Tuning an antibody Fv against a viper venom snaclec

The target is snaclec coagulation factor X-activating enzyme light chain 1, a C-type lectin-like protein from the venom of Daboia siamensis. The site covers an acidic helix and neighboring loops and strands that expose hydrophobic side chains.

Target sequence: VLDCPSGWLSYEQHCYKGFNDLKNWTDAEKFCTEQKKGSHLVSLHSREEEEFVVNLISENLEYPATWIGLGNMWKDCRMEWSDRGNVKYKALAEESYCLIMITHEKEWKSMTCNFIAPVVCKF

Starting Fv: VH: QVQLVQSGAEVKKPGSSVKVSCKASGYTFTGYAMHWVRQAPGQGLEWIGVIFIPLDITAYNQKFKGRATITADKSTSTAYMELSSLRSEDTAVYYCARFQRKYSWRGSTKDVWGQGTLVTVSS VL: QIQLTQSPSSLSASVGDRVTITCSASSSVKYMYWYQQKPGKAPKAWIYKTSNLASGVPSRFSGSGSGTDYTLTISSLQPEDFATYYCQQDYGDLWTFGGGTKVEIK

The two are predicted to dock like this:
């Protein structure tokens, strides 16, 4: 059993805390990094971890959602033309998309990153 | 003086739709969720769904998914519930309700119910 | 979706009786909520988070339970307590109501 700071919940070598303040994705990620060294928006690596976070949200948050640590997809993906050419020119939509987990839905939802949602931080 | 004032009674034919309104006053409309509950004559309470207004996120009783649509208009502080493909068994009193916040000590107040809207579905 | 089974569905009791109503969930929940409803009126929140009385609820009412099994108890029934009582759970922000227990005068 991992000893987490006061107010943080332990699950499988990590610590988690939910926050009710609604933030856009960028501000949410920044907020998490400021709460604890090494903390980020929650990442979800299994159905079991997701179920733990769903329970955390249900017990601690006013709203049934959280940003998750998959956002600004253009920045987090290595983009490559199928011919292996470098991607320099990008005629992509101005709005970036970020992922939100909603506790009563089976699939993560894509939202504009300027949308506002609660935050679960993990370290 | 927290109030929820609902639209008037409606008589509908099978196969049609009904849209019930719920006008809120006396509190910060976007600070609370709005629930919809119905009660058929002589029967118990049945939850239809909820809208989490600042997020515009909805959840529905599976029984009504695909037929019920819950929306909110922040500019008029009014929530709506629309039920399509009406049947005689949809005859009921429909309530909107705002409940105390789930986990917020600053939002703890008693529940407020609308006066109810009788929807009668008959040939 | 979690189902709630209330027992009994109705009961007849006299003023002064101790009344216990049970609510059984199909899977574990953290909290149970109770509502009182009188004929022709909207329900009123009565007990929240299992054991906390809503504002204005007399101390003769109490709630208890955990996991799947919850109770509402009236220690000494009064004339104004004749009503229908519903349990409700909110796990995962998906609400379910029990079928109700009608408390009638004997």
């Amino acid at each position: 059993v991992l000893d987490c700071p006061s107010g943080w919940l332990s699950y499988e070598q990590h610590c988690y805390k939910g926050f009710n303040d609604l933030k856009n994705w960028t501000d949410a990620e920044k907020f998490c990094t400021e709460q604890k060294k090494g903390s980020h928006l929650v990442s979800l690596h299994s159905r079991e971890e997701e179920e733990f976070v769903v329970n955390l949200i249900s017990e601690n948050l006013e709203y049934p959602a959280t940003w998750i640590g998959l956002g600004n997809m253009w920045k987090d993906c290595r983009m490559e033309w199928s011919d292996r050419g470098n991607v320099k020119y990008k005629a992509l939509a101005e709005e970036s998309y970020c992922l939100i987990m909603i506790t009563h839905e089976k699939e993560w939802k894509s939202m504009t990153c300027n949308f506002i949602a609660p935050v679960v931080c993990k370290f | 003086q927290v109030q929820l004032v609902q639209s008037g009674a409606e008589v509908k034919k099978p196969g049609s739709s009904v849209k019930v309104s719920c006008k809120a006053s006396g509190y910060t409309f976007t600070g609370y969720a709005m629930h919809w509950v119905r009660q058929a004559p002589g029967q118990g309470l049945e939850w239809i769904g909820v809208i989490f207004i600042p997020l515009d996120i909805t959840a529905y009783n599976q029984k009504f998914k695909g037929r019920a649509t819950i929306t909110a208009d922040k500019s008029t502080s009014t929530a709506y519930m629309e039920l399509s493909s009406l049947r005689s068994e949809d005859t009921a009193v429909y309530y909107c309700a705002r409940f105390q916040r789930k986990y917020s000590w600053r939002g703890s107040t008693k529940d407020v119910w609308g006066q109810g809207t009788l929807v009668t579905v008959s040939s | 979706q979690i189902q709630l089974t209330q027992s009994p569905s109705s009961l007849s009791a006299s003023v002064g009786d101790r009344v216990t109503i049970t609510c059984s969930a199909s899977s574990s929940v953290k909290y149970m909520y109770w509502y009182q409803q009188k004929p022709g009126k909207a329900p009123k929140a009565w007990i929240y988070k299992t054991s906390n009385l809503a504002s204005g609820v007399p101390s003769r009412f109490s709630g208890s339970g955990s996991g799947t099994d919850y109770t509402l108890t009236i220690s000494s029934l009064q004339p104004e307590d004749f009503a229908t009582y519903y349990c409700q759970q909110d796990y995962g922000d998906l609400w379910t109501f029990g079928g109700g227990t009608k408390v009638e005068i004997k």

Numbering runs sequentially along each chain, and "heavy-chain" and "light-chain" always mean the antibody. The structures and binding effects described here are predictions, not measurements.

The target helix carries E51, N55, S58 and E59, and leads into a loop with L61, E62, Y63 and P64. At the start, CDR-H2 covers target L22, Y63, P64, I102 and H104, while CDR-H3 gathers around target E62. Light-chain K30 and Y91 reach the helix. Each mutant is built on, and compared with, the best design so far, which I call the template.

Predicted binding after light-chain L94G: sharply reduced. The model cannot place this mutant reliably on the target. The leucine has no stable target contact, so contacts don't explain the loss, though glycine may leave CDR-L3 too flexible.

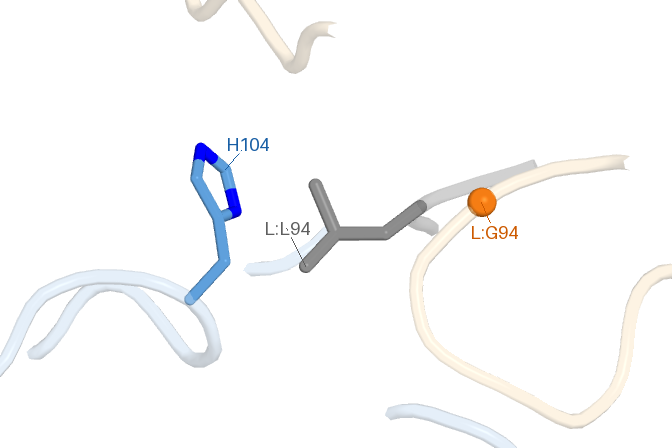
Light-chain L94G near target H104, with the old side chain in gray, the new one in orange and the target in blue. Here and below, any dashes link polar atoms that lie close in one sampled model; a bond that most other predictions lack is treated as absent in the text.

Predicted affinity after heavy-chain S104Y: reduced. The serine's backbone hydrogen-bonds to target E62, whereas the tyrosine finds no lasting partner. Light-chain K30 also loses its salt bridge to target E59. New contacts, including a salt bridge from heavy-chain R101 to target E62, apparently fail to compensate.

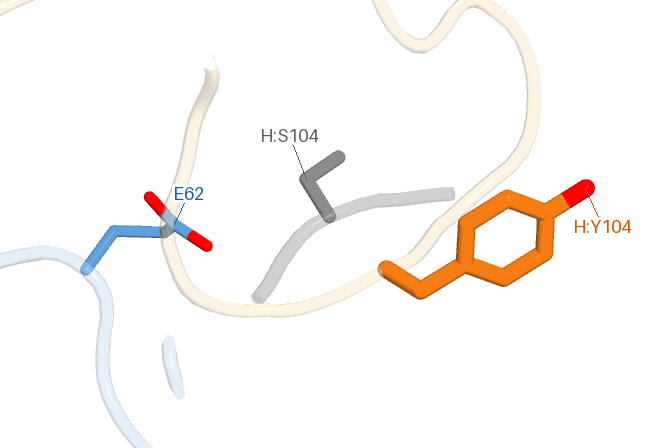
Heavy-chain S104Y beside target E62.

Under heavy-chain L55W, modelled affinity goes down steeply. The leucine rests against target L22 and Y63, and with tryptophan no trustworthy binding geometry emerges. The rigid indole is probably too bulky for this spot.

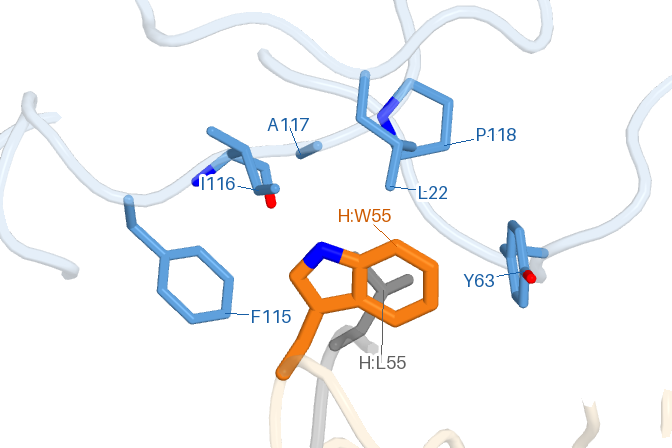
Heavy-chain L55W with target L22, Y63 and F115 through P118.

For heavy-chain F52W + heavy-chain Y103R + light-chain G92R, the predicted effect on binding is favorable, and this becomes the template. Heavy-chain W52 keeps the contacts with target Y63 and P64 and adds H104. Heavy-chain R103 only grazes target E62, giving up the tyrosine's packing along E59 to E62. Light-chain R92, replacing a glycine that hardly reaches the target, forms a salt bridge with target E51, lies against V54 and hydrogen-bonds to the T103 backbone. This mutant alone cannot tell us which edit helps.

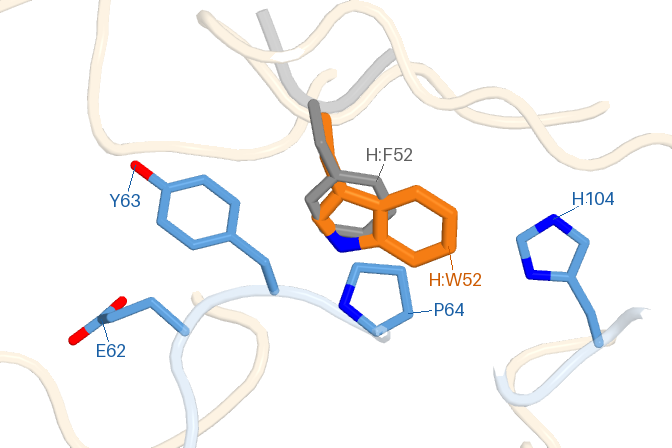
Heavy-chain F52W among target E62, Y63, P64 and H104.

Computed binding after light-chain R92D: reduced. The arginine's links to target E51, V54 and T103 disappear, and the aspartate merely brushes H104. A short, negative side chain is presumably a poor match for a glutamate-bearing surface.

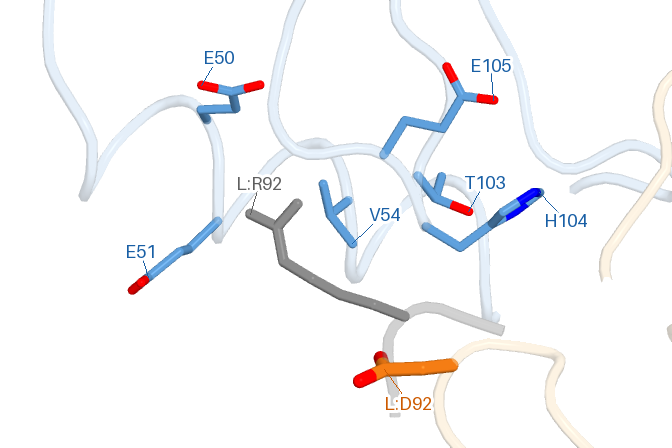
Light-chain R92D near target E51, V54, T103 and H104.

Expected affinity after heavy-chain W52M: reduced. The tryptophan spans target Y63, P64 and H104, but methionine retains only P64. A flat aromatic face likely covers these ring-shaped residues better than a flexible chain does.

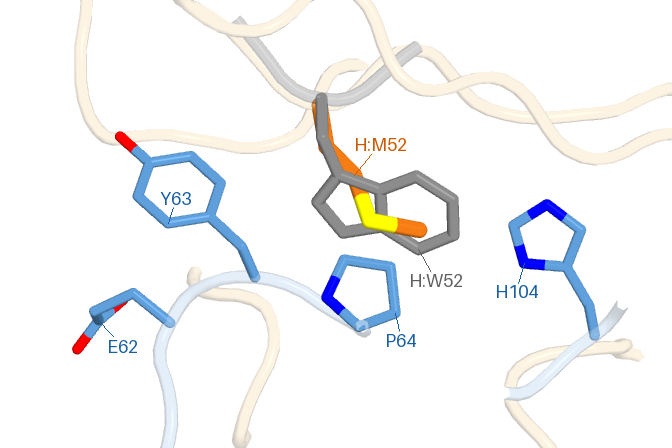
Heavy-chain W52M with target Y63, P64 and H104.

Under light-chain R92N, predicted affinity goes down. Asparagine skims target V54 and H104, without the E51 salt bridge or the T103 hydrogen bond. Since it is neutral, charge repulsion is unlikely to be the whole problem at this position. Losing arginine's reach and positive charge would explain both this and the aspartate.

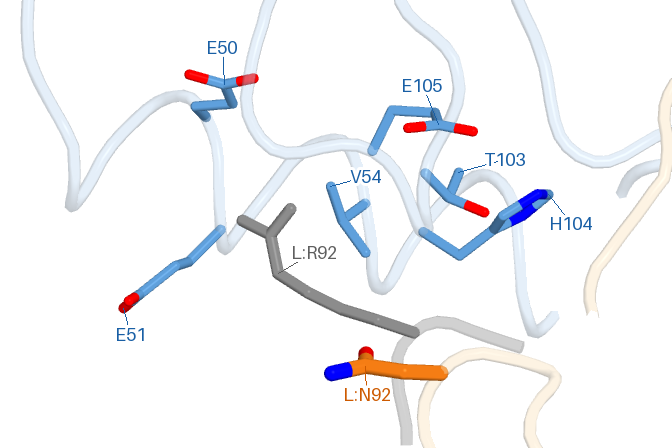
Light-chain R92N near target E51, V54, T103 and H104.

For light-chain K30L, the call on predicted binding is neutral, and the template keeps lysine. A salt bridge to target E59 gives way to packing against N55 and E59, while CDR-H3 rearranges its hydrogen bonds. The bridge may be worth little, or the new contacts may offset its loss.

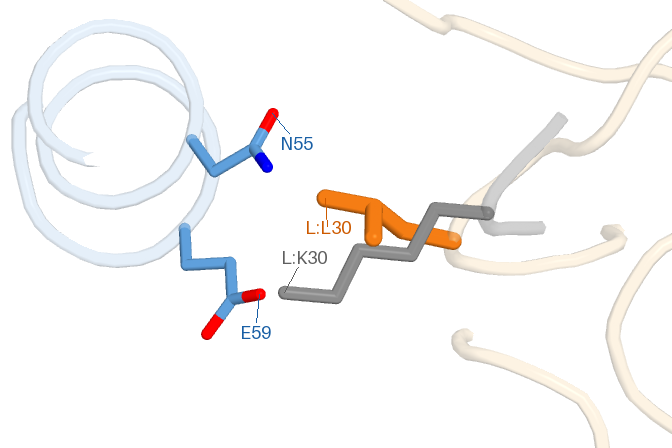
Light-chain K30L beside target N55 and E59.

Modelled binding after heavy-chain L55M + I57M + K102T: about unchanged. Heavy-chain M55 keeps target Y63 and F115 but trades L22 and I116 for A117 and P118. Heavy-chain M57 settles against target I102, H104 and F115, where the isoleucine makes only glancing contacts. Heavy-chain T102 packs as the lysine does and adds hydrogen bonding to target E62. Meanwhile heavy-chain R101 loses packing against target Y63 and P64, so gains and losses may cancel. None of the edits is kept.

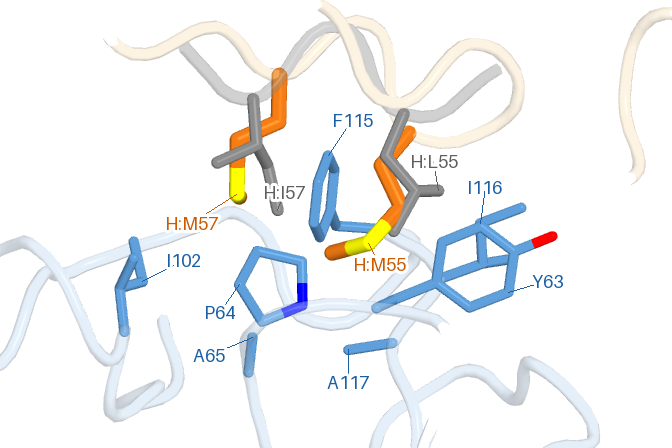
Heavy-chain L55M + I57M with target Y63, P64, I102 and F115 through A117.

Predicted affinity after light-chain R92G: reduced. Glycine cannot supply the contacts with target E51, V54 and T103. This reverts just one edit of the earlier triple, so it shows that the arginine itself contributes to the template.

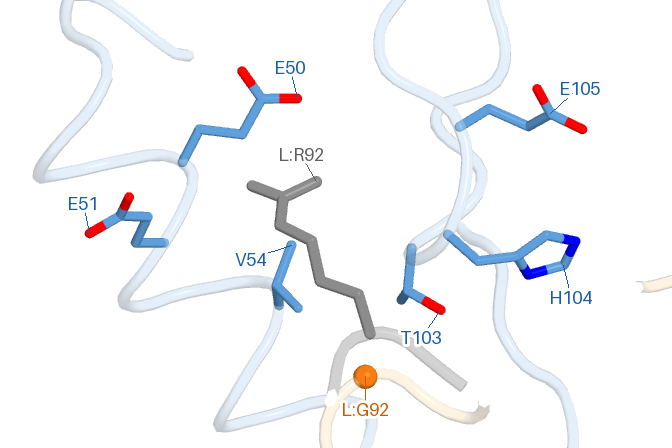
Light-chain R92G near target E51, V54, T103 and H104.

Under heavy-chain A59Q, computed affinity holds steady. Both residues lie against target H104, and the longer amide finds no new partner. Alanine stays.

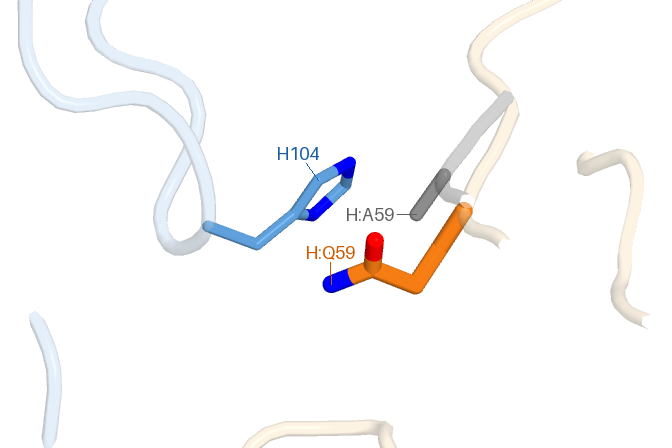
Heavy-chain A59Q beside target H104.

For heavy-chain I53P + heavy-chain R101S + light-chain R92Y, the predicted effect on binding is unfavorable. The proline loses a marginal contact with target Y63. Heavy-chain R101 hydrogen-bonds to the backbone of target I57, L61 and Y63 and packs along that loop, while serine offers only a hydrogen bond to E62. Light-chain Y92 still meets target V54, but reaches E51 with a hydrogen bond in place of the salt bridge. Either arginine's loss could matter, and the proline's share is unknown.

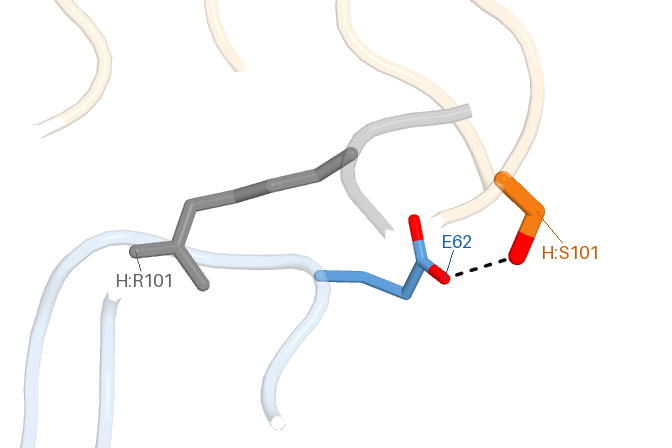
Heavy-chain R101S near target E62, with the old binder superimposed on the new pose.

Predicted binding after light-chain D93F: greatly improved. The aspartate hydrogen-bonds to target T103, whereas the phenylalanine nestles among target I57, S58, L61, E62, Y63 and P64, where the helix runs into the loop. The ring probably buries nonpolar surface there, and removing a negative charge near an acidic site may help too. Heavy-chain R101 moves its hydrogen bond from the backbone of target I57 to that of S58. This mutant is the new template.

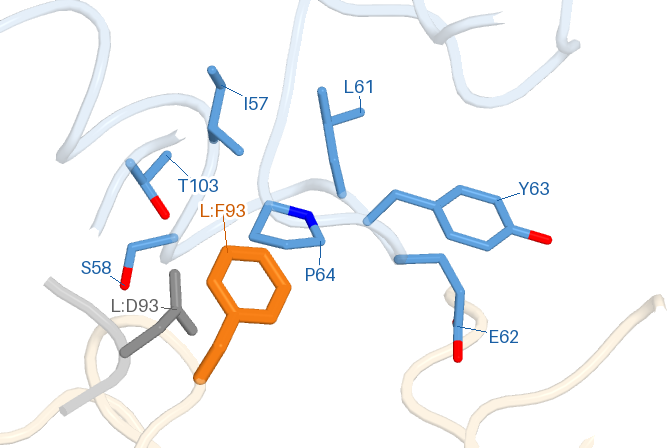
Light-chain D93F with target I57, S58, L61 through P64 and T103.

Modelled affinity after light-chain R92H: reduced. In this template the arginine pairs with target E51, hydrogen-bonds to N55 and S58, and lies along V54 and S58. Histidine engages only S58. It is shorter and mostly uncharged, which again suggests that this position needs length and positive charge.

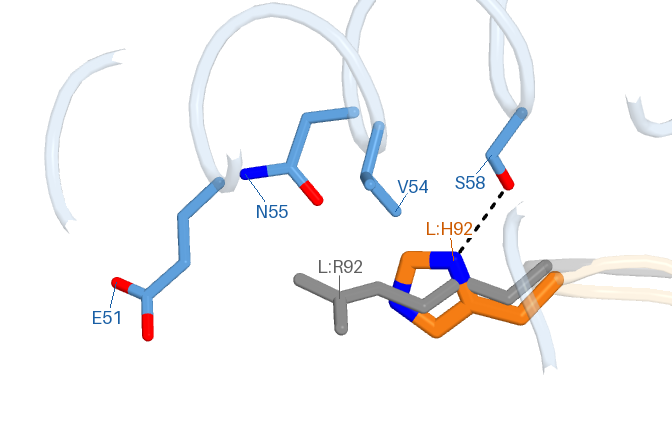
Light-chain R92H with target E51, V54, N55 and S58.

Under heavy-chain R101H + heavy-chain K102I + light-chain F93Q, expected affinity goes down sharply, and the Fv shifts on the target. Light-chain Q93 hydrogen-bonds to target S58 and T103 but keeps only P64 of the ring's packing partners. Heavy-chain H101 touches target E62 and Y63 without the arginine's hydrogen bonds. Heavy-chain I102 still hydrogen-bonds to target E62 and now lies against S58, E62, Y63 and P64, while CDR-H2 loses contact with target L22. Losing the phenylalanine is a plausible main cause, but the edits are not separated here.

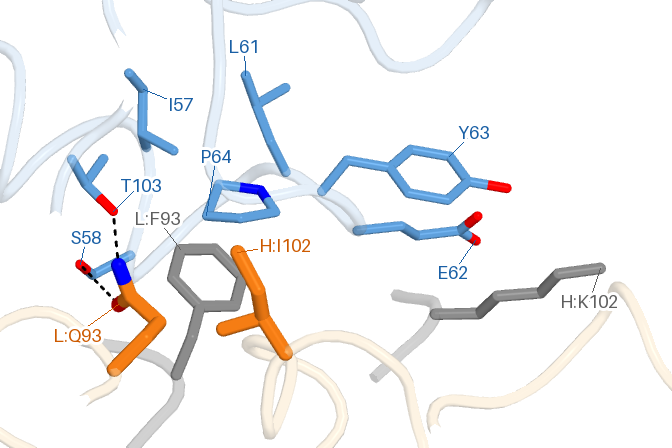
Light-chain F93Q + heavy-chain K102I with target I57, S58, L61 through P64 and T103.

For heavy-chain W52F, the call on predicted binding is neutral. Phenylalanine lets go of target H104 but holds Y63 and P64. Taken with the methionine result, this suggests that an aromatic ring against those two residues is what matters. The template keeps tryptophan.

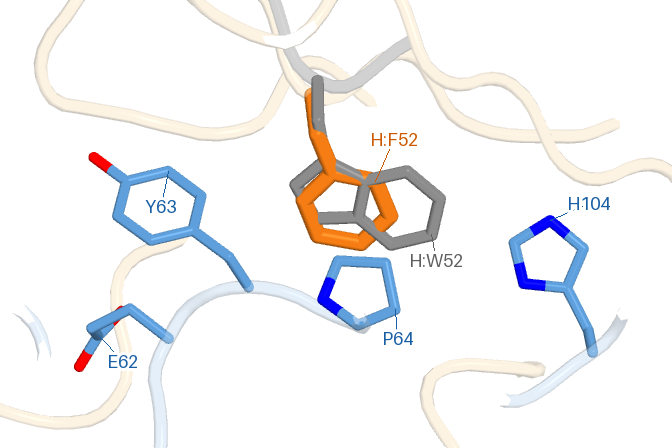
Heavy-chain W52F among target E62, Y63, P64 and H104.

Computed binding after heavy-chain P54V: slightly improved. Valine meets target L22 and Y63 just as proline does, so the contacts don't explain the small gain. The edit joins the template.

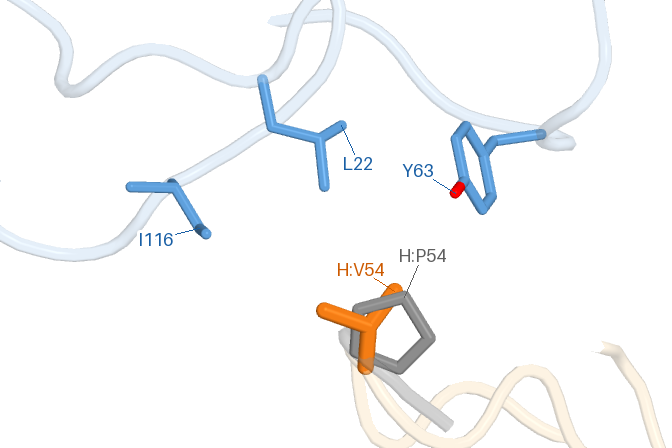
Heavy-chain P54V with target L22, Y63 and I116.

Predicted affinity after heavy-chain R101K: slightly reduced. Lysine keeps the charge and the hydrogen bonds to target S58 and E62, but only leans on L61 instead of bonding to its backbone. Light-chain F93 also loses touch with target L61. Arginine's branched guanidinium may be better at bridging backbone carbonyls.

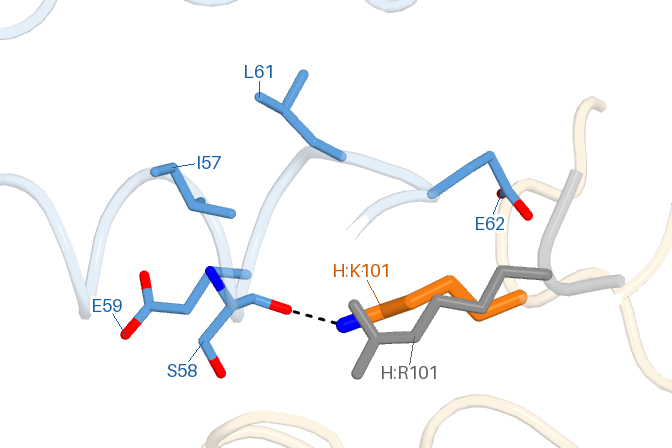
Heavy-chain R101K near target S58, L61 and E62.

Under heavy-chain Q100A + heavy-chain W105E + light-chain W95Y, modelled affinity holds steady. Alanine drops the glutamine's contact with target E62, and the other two positions have no consistent target contact before or after. Heavy-chain R101 loses its hydrogen bonds, while heavy-chain R103 picks up target N60 and the S58 backbone, perhaps in compensation. The template stays as it is.

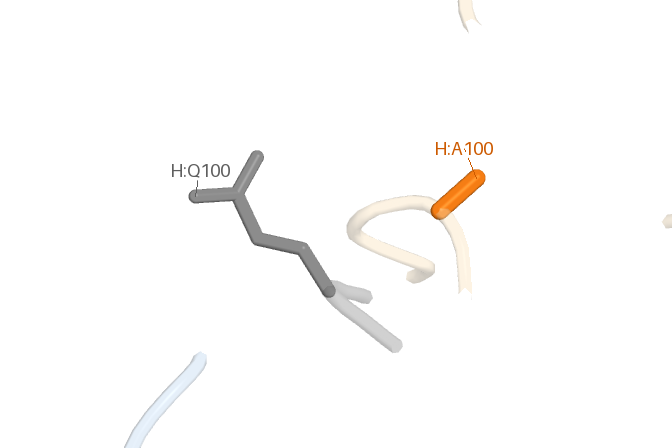
Heavy-chain Q100A, with the old binder superimposed on the new pose and no target residue near enough to draw.

The best design overall carries heavy-chain F52W + P54V + Y103R and light-chain G92R + D93F. It is predicted to bind far better than the starting Fv, and its interface is modelled with confidence.

Final Fv: VH: QVQLVQSGAEVKKPGSSVKVSCKASGYTFTGYAMHWVRQAPGQGLEWIGVIWIVLDITAYNQKFKGRATITADKSTSTAYMELSSLRSEDTAVYYCARFQRKRSWRGSTKDVWGQGTLVTVSS VL: QIQLTQSPSSLSASVGDRVTITCSASSSVKYMYWYQQKPGKAPKAWIYKTSNLASGVPSRFSGSGSGTDYTLTISSLQPEDFATYYCQQDYRFLWTFGGGTKVEIK

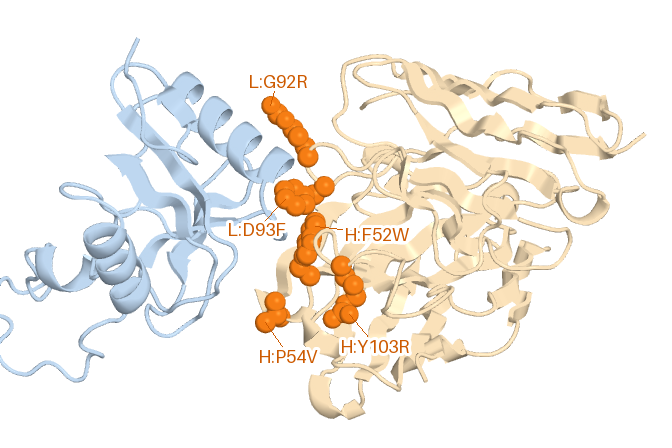
The whole final complex, with the target in pale blue, the binder in pale orange and the side chains that differ from the start as orange spheres.

Against this target, the predictions most clearly favor two neighbors in CDR-L3. Light-chain 93 does best with a phenylalanine laid against the stretch from target I57 to P64. Light-chain 92 does best with an arginine that reaches target E51, and glycine, aspartate, asparagine and histidine all fall short.

In CDR-H2, they favor an aromatic ring at heavy-chain 52 against target Y63 and P64, with modest aliphatic side chains at heavy-chain 54 and 55 against target L22 and Y63. In CDR-H3, they slightly prefer arginine to lysine at heavy-chain 101, where it bonds to the target backbone. Light-chain 30 and heavy-chain 59 tolerate the replacements tried. The predictions argue against tryptophan at heavy-chain 55, tyrosine at heavy-chain 104, methionine at heavy-chain 52 and glycine at light-chain 94, where even a residue with little direct target contact appears to matter.